The target was the bacterial CRISPR-associated endoribonuclease Cas2, with the sequence: MPMTVVVTRDVADRYRGFLASVMPEVAPGVYVSPEVSRAVRERIWTVLSDWWATMPGGSVVMSWRDGTSAGGLGLAMLGTPPVELADLDGVLVVRRKASTPPVL

The starting binder was a nanobody with the sequence: QVQLVESGGGLVQAGGSLRLSCAASGYTDSIFLVGWFRQAPGKEREGVAAMFTDLDEALYADSVKGRFTISRDKGKNTVYLQMDSLKPEDTATYYCAALLSRSRSGNSYQWGQGTQVTVSS

Co-folded model of the target and the binder:
């Protein structure tokens, strides 16, 4: 049974209100559910992404078990710097890329 | 704009059943998520059950799972909450709510005025 986790930080109140309506809030801004199907997870992310297009601010990270991704981790993010998942000698790690100016 | 009107609340003995209805009118094609919430006096409003309108999958709070069933009649723009094995702790004002168009700004939900459910021992 796959677990879905959403963590928010400094987002507009509508994000937290919506997430609380579809996932248990286990700590302020932290939402966890083993009952979210892939179809529901995708709808949740669609809502967050659509709002982000017009009301960005703060950050949102969603994670879930994904057997097709490195280390079995599905990951989606808004408002964080680009990150990559890397396999370092059998240990899955997260690497943060430095911000770069736009390429001309 | 969508208007939501709840009905079917009332007084019932513990162990009994009620069926709540929520009729939606207006721009009902814009409804993306519909559900039931409840608020007991002195407590925060909590989600009870919800459905995305393009899925047949329902979401339930742990406290009502196995006792409550949400359903929709697409042809009548009506959402139901069948409540079985009611307990005194289910006593609350029950609200129907709809999340409109995922492109809209400002609000998370449109709310009905609520219907009272009282479960006596």
């Amino acid at each position: 049974m796959p677990m879905t986790v959403v963590v928010t930080r400094d987002v507009a109140d509508r994000y937290r209100g919506f997430l609380a309506s579809v996932m248990p809030e286990v700590a302020p801004g932290v939402y966890v559910s083993p009952e979210v199907s892939r179809a529901v997870r995708e709808r949740i992310w669609t809502v967050l992404s659509d709002w982000w297009a017009t009301m960005p601010g703060g950050s949102v990270v969603m994670s879930w078990r994904d057997g097709t991704s490195a280390g079995g981790l599905g990951l989606a993010m808004l408002g964080t710097p680009p990150v990559e998942l890397a396999d370092l000698d059998g240990v899955l790690v997260v690497r943060r890329k430095a911000s770069t100016p736009p390429v001309l | 704009q969508v208007q939501l009107v709840e009905s079917g609340g009332g007084l019932v003995q513990a162990g009994g059943s009620l069926r709540l209805s929520c009729a939606a009118s207006g721009y009902t094609d814009s409804i993306f998520l519909v559900g039931w919430f409840r608020q007991a006096p002195g407590k925060e409003r909590e989600g009870v059950a919800a459905m995305f309108t393009d899925l047949d999958e329902a979401l339930y709070a742990d406290s009502v799972k196995g006792r409550f069933t949400i359903s929709r009649d697409k042809g009548k723009n009506t959402v139901y909450l069948q409540m079985d094995s009611l307990k005194p702790e289910d006593t609350a004002t029950y609200y129907c709510a709809a999340l409109l168009s995922r492109s809209r700004s400002g609000n998370s939900y449109q709310w009905g005025q609520g219907t009272q459910v009282t479960v006596s021992s």

The site comprised a helical surface of Cas2, where the nonpolar Phe18, Val22, Val40, Ile44 and Val47 were accompanied by Arg14, Ser21 and Arg43, together with the loop residues Glu35 and Ser37. The nanobody engaged it through all three complementarity-determining regions (CDRs) and part of its framework. Residues are numbered sequentially along each chain, not by an antibody scheme. All structures and changes in binding were computed, and none was measured.

In the first round, Phe52 to Leu in CDR2 was predicted to weaken binding. Phe52 had packed against Arg43 and Ile44 of the target, whereas the variant could not be placed with confidence. Leucine is also hydrophobic, so the result suggested that the size or flat face of the phenyl ring mattered here.

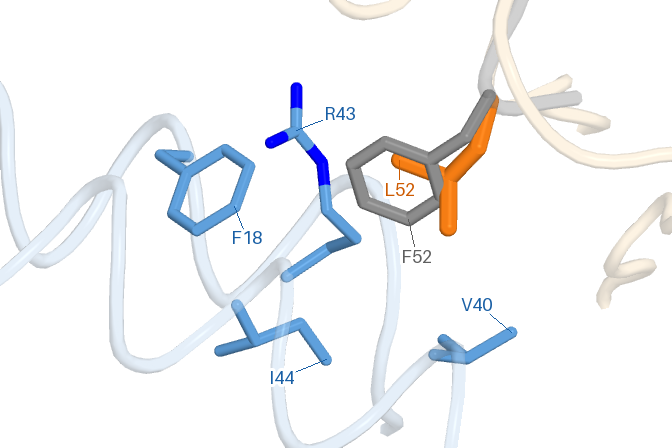
Phe52 to Leu, with the old side chain in gray, the new one in orange, and target residues Phe18, Val40, Arg43 and Ile44 in blue. The close-ups each come from a single predicted structure, whose polar contacts are dashed; some don't hold up in repeat predictions, and the text doesn't count them.

The second round combined Leu59 to Phe in CDR2 with Leu99 to Ile, Ser105 to Leu and Gly106 to Asn in CDR3, and was predicted to be deleterious. Leu59 had rested on the target's Val22 and Val40, and Leu99 on its Phe18 and Val47, while the Gly106 backbone had hydrogen-bonded to its Arg14. Ser105 had no stable partner. No reliable pose emerged, and the loss could not be assigned to any one substitution.

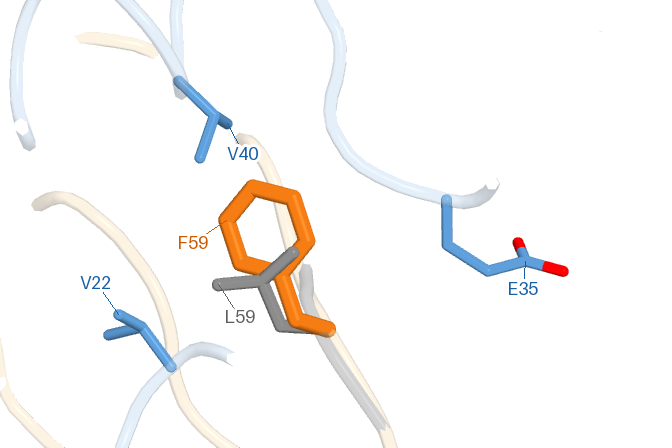
Leu59 to Phe, overlaid on the earlier pose, beside target Val22, Glu35 and Val40.

Leu59 to Trp, made with Arg102 to His, Ser105 to Glu and Asn107 to Lys in CDR3, was predicted to impair binding in the third round. Of the original residues, only Leu59 had made substantial contact. An indole may have been too large for its place against the target's valines, although the uncertain pose and the accompanying changes in charge left this unresolved.

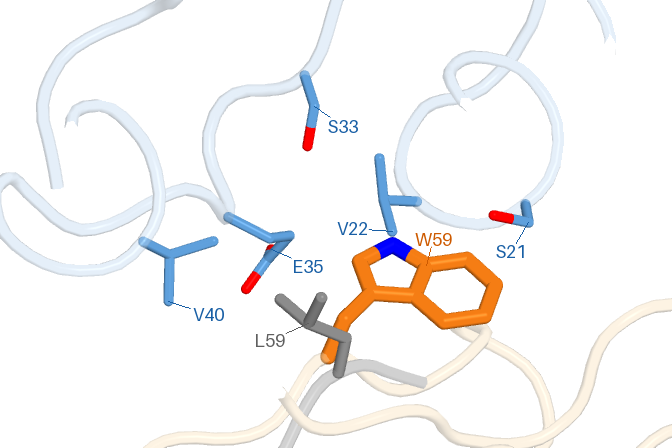
Leu59 to Trp among target Ser21, Val22, Ser33, Glu35 and Val40.

The fourth round paired Phe52 to Leu with Leu59 to Glu, and binding was predicted to weaken. The complex was not confidently modelled. Leu52 had already been unfavorable alone, and a carboxylate facing the target's Val22 and Val40 may have added the cost of removing a charge from water.

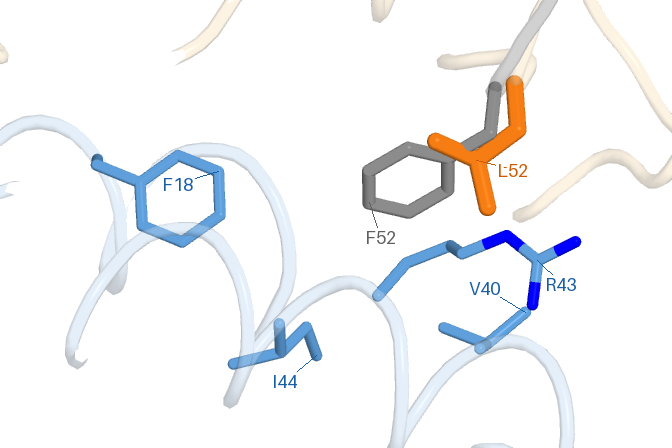
Phe52 to Leu, superimposed on the earlier pose, with target Phe18, Val40, Arg43 and Ile44.

In the fifth round, Ser108 to Ala in CDR3 was predicted to be neutral. The serine had lain against the target's Arg14 and hydrogen-bonded to its backbone, while alanine kept no persistent contact. The bond apparently contributed little, as is common when water can satisfy the same groups. The substitution was not retained.

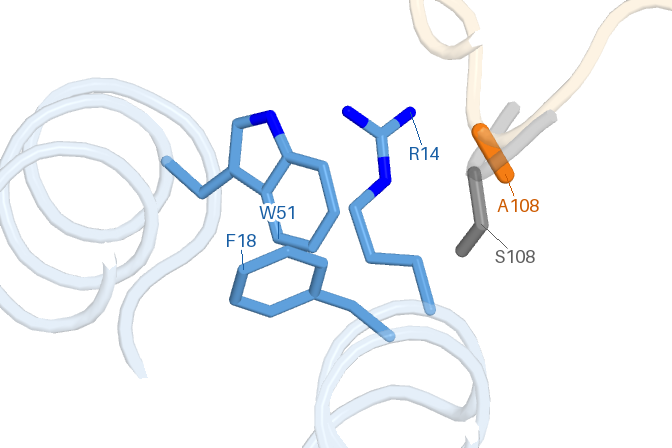
Ser108 to Ala near target Arg14, Phe18 and Trp51.

Leu55 to Phe in CDR2, tested in the sixth round, was predicted to impair binding. Leu55 had fitted against Ala39, Val40 and Arg43 on a target helix, and the variant had no dependable pose. This patch seemed to suit a branched aliphatic side chain better than a larger, rigid ring.

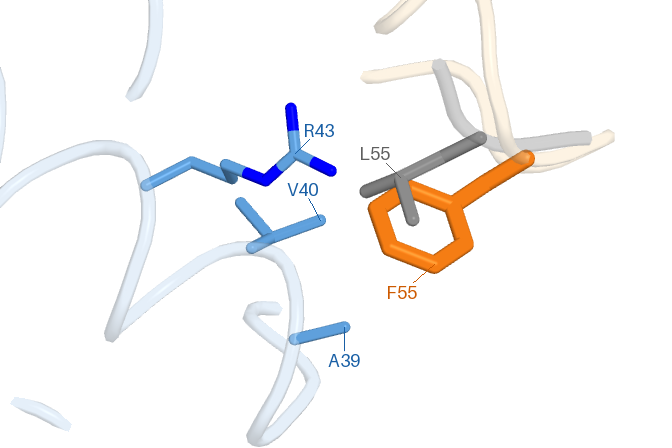
Leu55 to Phe beside target Ala39, Val40 and Arg43.

The seventh round introduced Ser105 to Tyr and Tyr109 to Asn in CDR3, a pair predicted to be deleterious. Tyr109 had formed a hydrogen bond with the target's Ser21, and Ser105 had made no lasting contact. With the variant's placement uncertain, the contacts could not distinguish a cost of added bulk at position 105 from that of a small polar residue at 109.

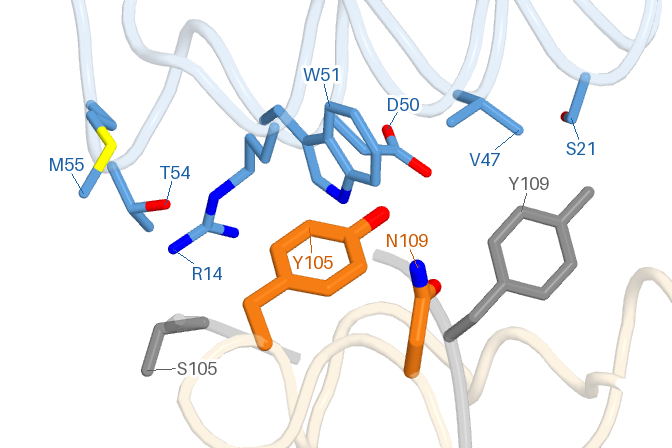
Tyr109 to Asn and Ser105 to Tyr, with target residues including Arg14, Ser21, Val47 and Trp51.

In the eighth round, Asn107 to Asp in CDR3 was predicted to leave binding essentially unchanged. Asn107 had only grazed the target's Arg14, and aspartate formed no stable salt bridge despite its complementary charge. Elsewhere, Phe52 gained contact with target Val22 and Leu99 lost contact with target Val47. The starting nanobody remained the best design so far.

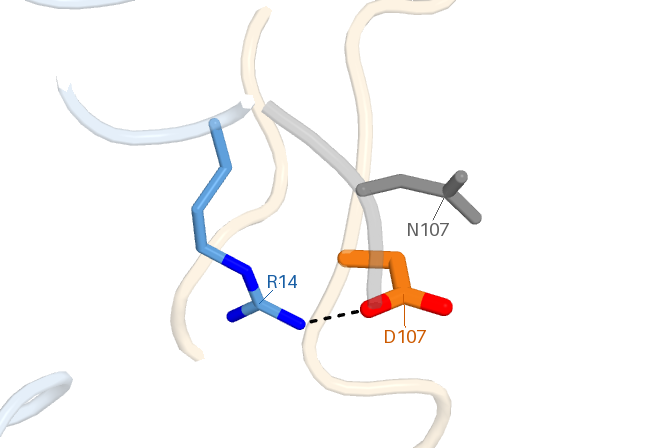
Asn107 to Asp, shown with target Arg14.

The ninth round brought together Leu99 to Phe and Ser108 to Tyr in CDR3, and was predicted to strengthen binding greatly. Whereas Leu99 had touched the target's Phe18 and Val47, Phe99 lay against its Gly17 and Phe18. Tyr108 packed against target Arg14 and hydrogen-bonded to it, replacing the serine's bond to the backbone. The pose also shifted, bringing Phe32 of CDR1 onto target Phe18 and Phe52 onto target Val22, while Gly106 lost its backbone hydrogen bond.

Both rings plausibly suited their surroundings, since glycine leaves a flat opening on a helix and tyrosine can offer arginine both a broad face and a hydroxyl. Neither substitution was tested alone, however, so the gain belonged to the pair. Both were carried forward in the new best design so far.

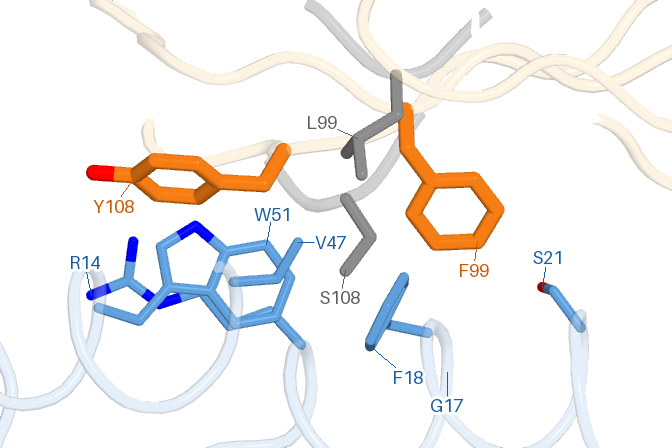
Leu99 to Phe and Ser108 to Tyr, with target Arg14, Gly17, Phe18, Ser21, Val47 and Trp51.

On this background, Phe52 to Pro and Leu59 to Ile were predicted in the tenth round to impair binding severely. Phe52 had by then come to span the target's Phe18, Val22, Arg43 and Ile44. No trustworthy pose was obtained, but proline could hardly have covered that surface and may have distorted CDR2. The effect of altered branching at position 59 could not be separated.

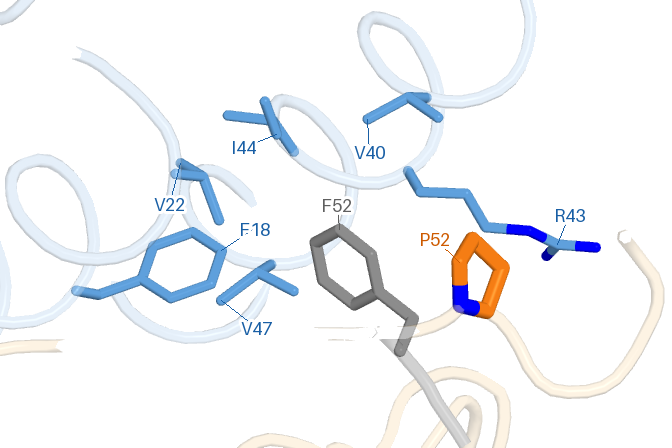
Phe52 to Pro among target Phe18, Val22, Val40, Arg43, Ile44 and Val47.

In the eleventh round, Phe32 to Trp and Leu33 to Ile in CDR1, with Asp54 to Arg and Glu57 to Leu in CDR2, were predicted to be strongly deleterious. Phe32 had covered the target's Phe18, Val47 and Trp51, and Leu33 its Phe18 and Val22. Asp54 had formed a salt bridge with target Arg43, and Glu57 a hydrogen bond with target Ser37. The variant could not be positioned reliably. Repulsion between arginines, loss of the hydrogen bond and disturbed CDR1 packing were all possible causes.

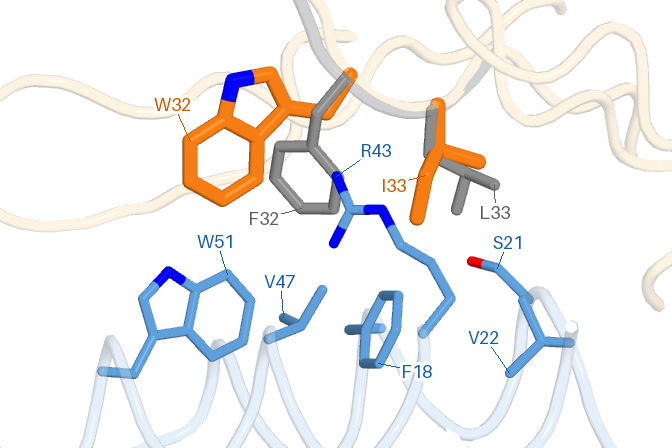
Phe32 to Trp and Leu33 to Ile, laid onto the earlier pose, with target Phe18, Ser21, Val22, Arg43, Val47 and Trp51.

Leu33 to Ile and Leu59 to Gln, combined in the twelfth round, were predicted to weaken binding markedly. Both leucines had contacted the target's Val22, and the arrangement of their replacements was uncertain. Glutamine would bring a polar amide to a nonpolar patch, while isoleucine branches closer to the backbone than leucine, so either might have spoiled the fit.

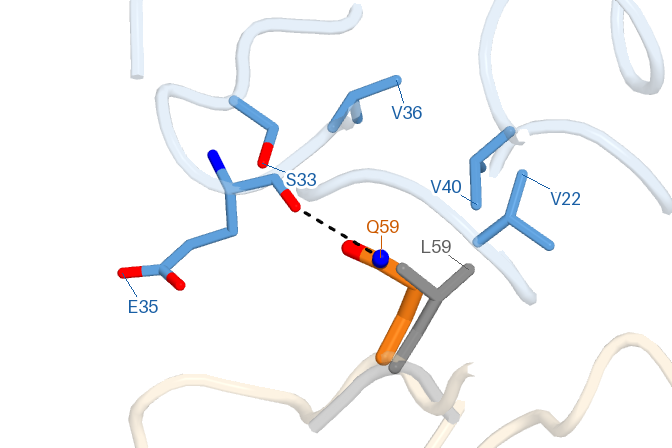
Leu59 to Gln beside target Val22, Ser33, Glu35, Val36 and Val40.

The thirteenth round tested Glu57 to Met with Phe99 to Tyr, which together were predicted to impair binding greatly. Glu57 had bonded to the target's Ser37 and leaned on its Val40, and methionine could be expected to preserve only the packing. Tyrosine may also have introduced a poorly accommodated hydroxyl near target Gly17 and Phe18. No convincing pose was available to test either explanation.

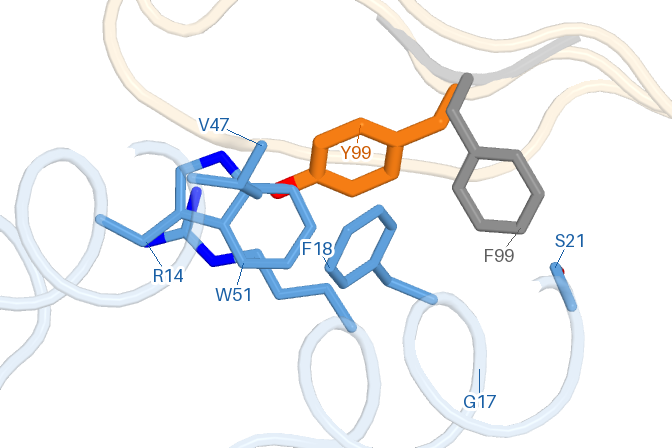
Phe99 to Tyr, overlaid on the earlier pose, with target residues including Gly17, Phe18 and Ser21.

In the fourteenth round, Ala50 to Met in CDR2 was predicted to improve binding. Alanine had scarcely reached the target's Ser21, whereas methionine packed against it. The longer, flexible side chain probably filled space left empty by the methyl group. Met50 was kept in the best design so far.

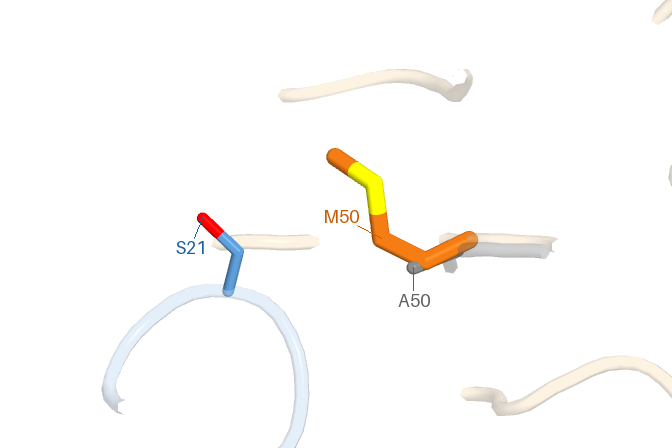
Ala50 to Met beside target Ser21.

The fifteenth round combined Ala58 to Gly in CDR2 with Arg104 to Ser, Ser105 to Asn and Tyr109 to Ile in CDR3, and was predicted to be beneficial. Positions 58, 104 and 105 had no persistent contact with the target before or after, and Ile109 gave up the tyrosine's hydrogen bond to target Ser21 without finding another partner. The contacts did not explain the gain, although they indicated that this bond was dispensable here. All four substitutions were carried forward.

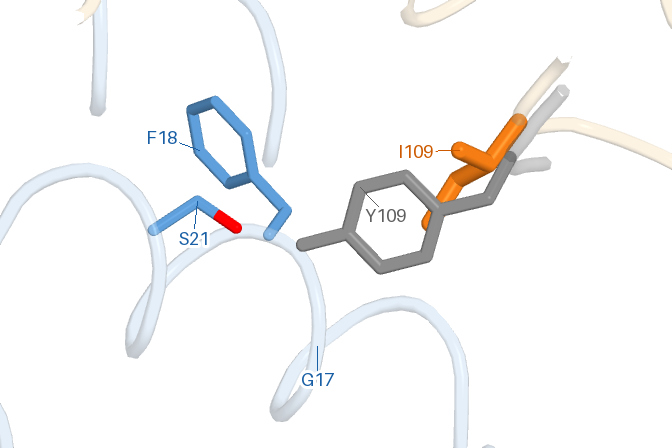
Tyr109 to Ile, shown with target Gly17, Phe18 and Ser21.

In the sixteenth round, Phe32 to Met, Phe52 to Tyr, Phe99 to Lys and Tyr108 to His were predicted to weaken binding severely. The phenylalanines had all converged on the target's Phe18, with Phe99 now also touching its Ser21, while Tyr108 had rested on its Arg14. The variant yielded no credible pose. Removing rings and placing a charge and a hydroxyl in this aromatic cluster probably disrupted it, although no single substitution could be held responsible.

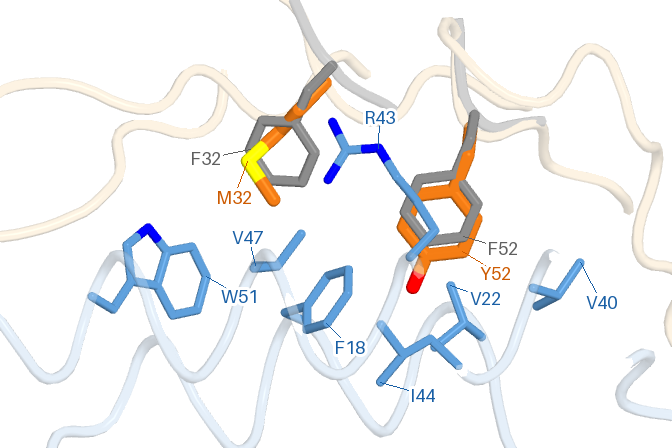
Phe52 to Tyr and Phe32 to Met, superimposed on the earlier pose, with target residues including Phe18, Val22, Arg43, Ile44, Val47 and Trp51.

The best design overall was that of the fifteenth round, which was predicted to bind far better than the starting nanobody. It carried Ala50 to Met, Ala58 to Gly, Leu99 to Phe, Arg104 to Ser, Ser105 to Asn, Ser108 to Tyr and Tyr109 to Ile, and its interface was modelled with confidence.

Its sequence was: QVQLVESGGGLVQAGGSLRLSCAASGYTDSIFLVGWFRQAPGKEREGVAMMFTDLDEGLYADSVKGRFTISRDKGKNTVYLQMDSLKPEDTATYYCAAFLSRSSNGNYIQWGQGTQVTVSS

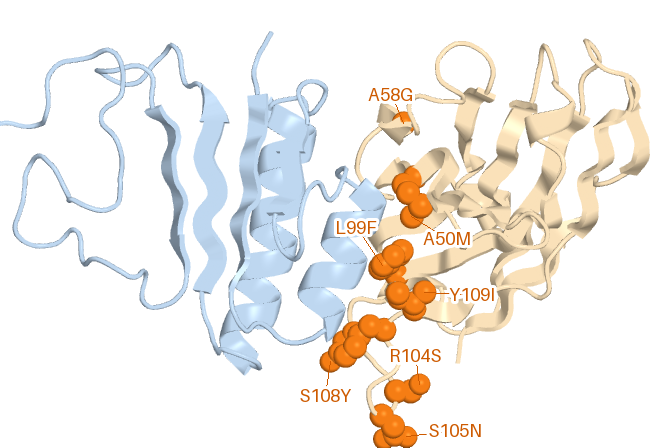
The final complex, with the target in pale blue, the binder in pale orange and the side chains that differ from the start as orange spheres.

Taken together, the predictions favored a binder that covered the nonpolar helical surface of Cas2 with closely fitting hydrophobic side chains. Phenylalanines at binder positions 32, 52 and 99, supported by Leu33, surrounded the target's Phe18, while leucines at 55 and 59 covered the region around its Val40. The gains with a structural explanation came from methionine at 50, which reached target Ser21, and from Phe99 together with Tyr108, which lay against target Arg14. The favored design also kept Asp54, Glu57 and framework Lys65 paired with the target's Arg43, Ser37 and Glu35, respectively, although none of these pairings was tested in isolation.

The predictions argued against reducing Phe52 to leucine or enlarging Leu55 to phenylalanine. They also disfavored every combination that replaced Leu33 or Leu59, made the phenylalanine cluster more polar, or removed the acidic residues of CDR2. By contrast, the original hydrogen bonds of binder residues Gly106, Ser108 and Tyr109 could be given up, which suggested that the fit of the hydrophobic side chains deserved priority over these polar contacts of CDR3.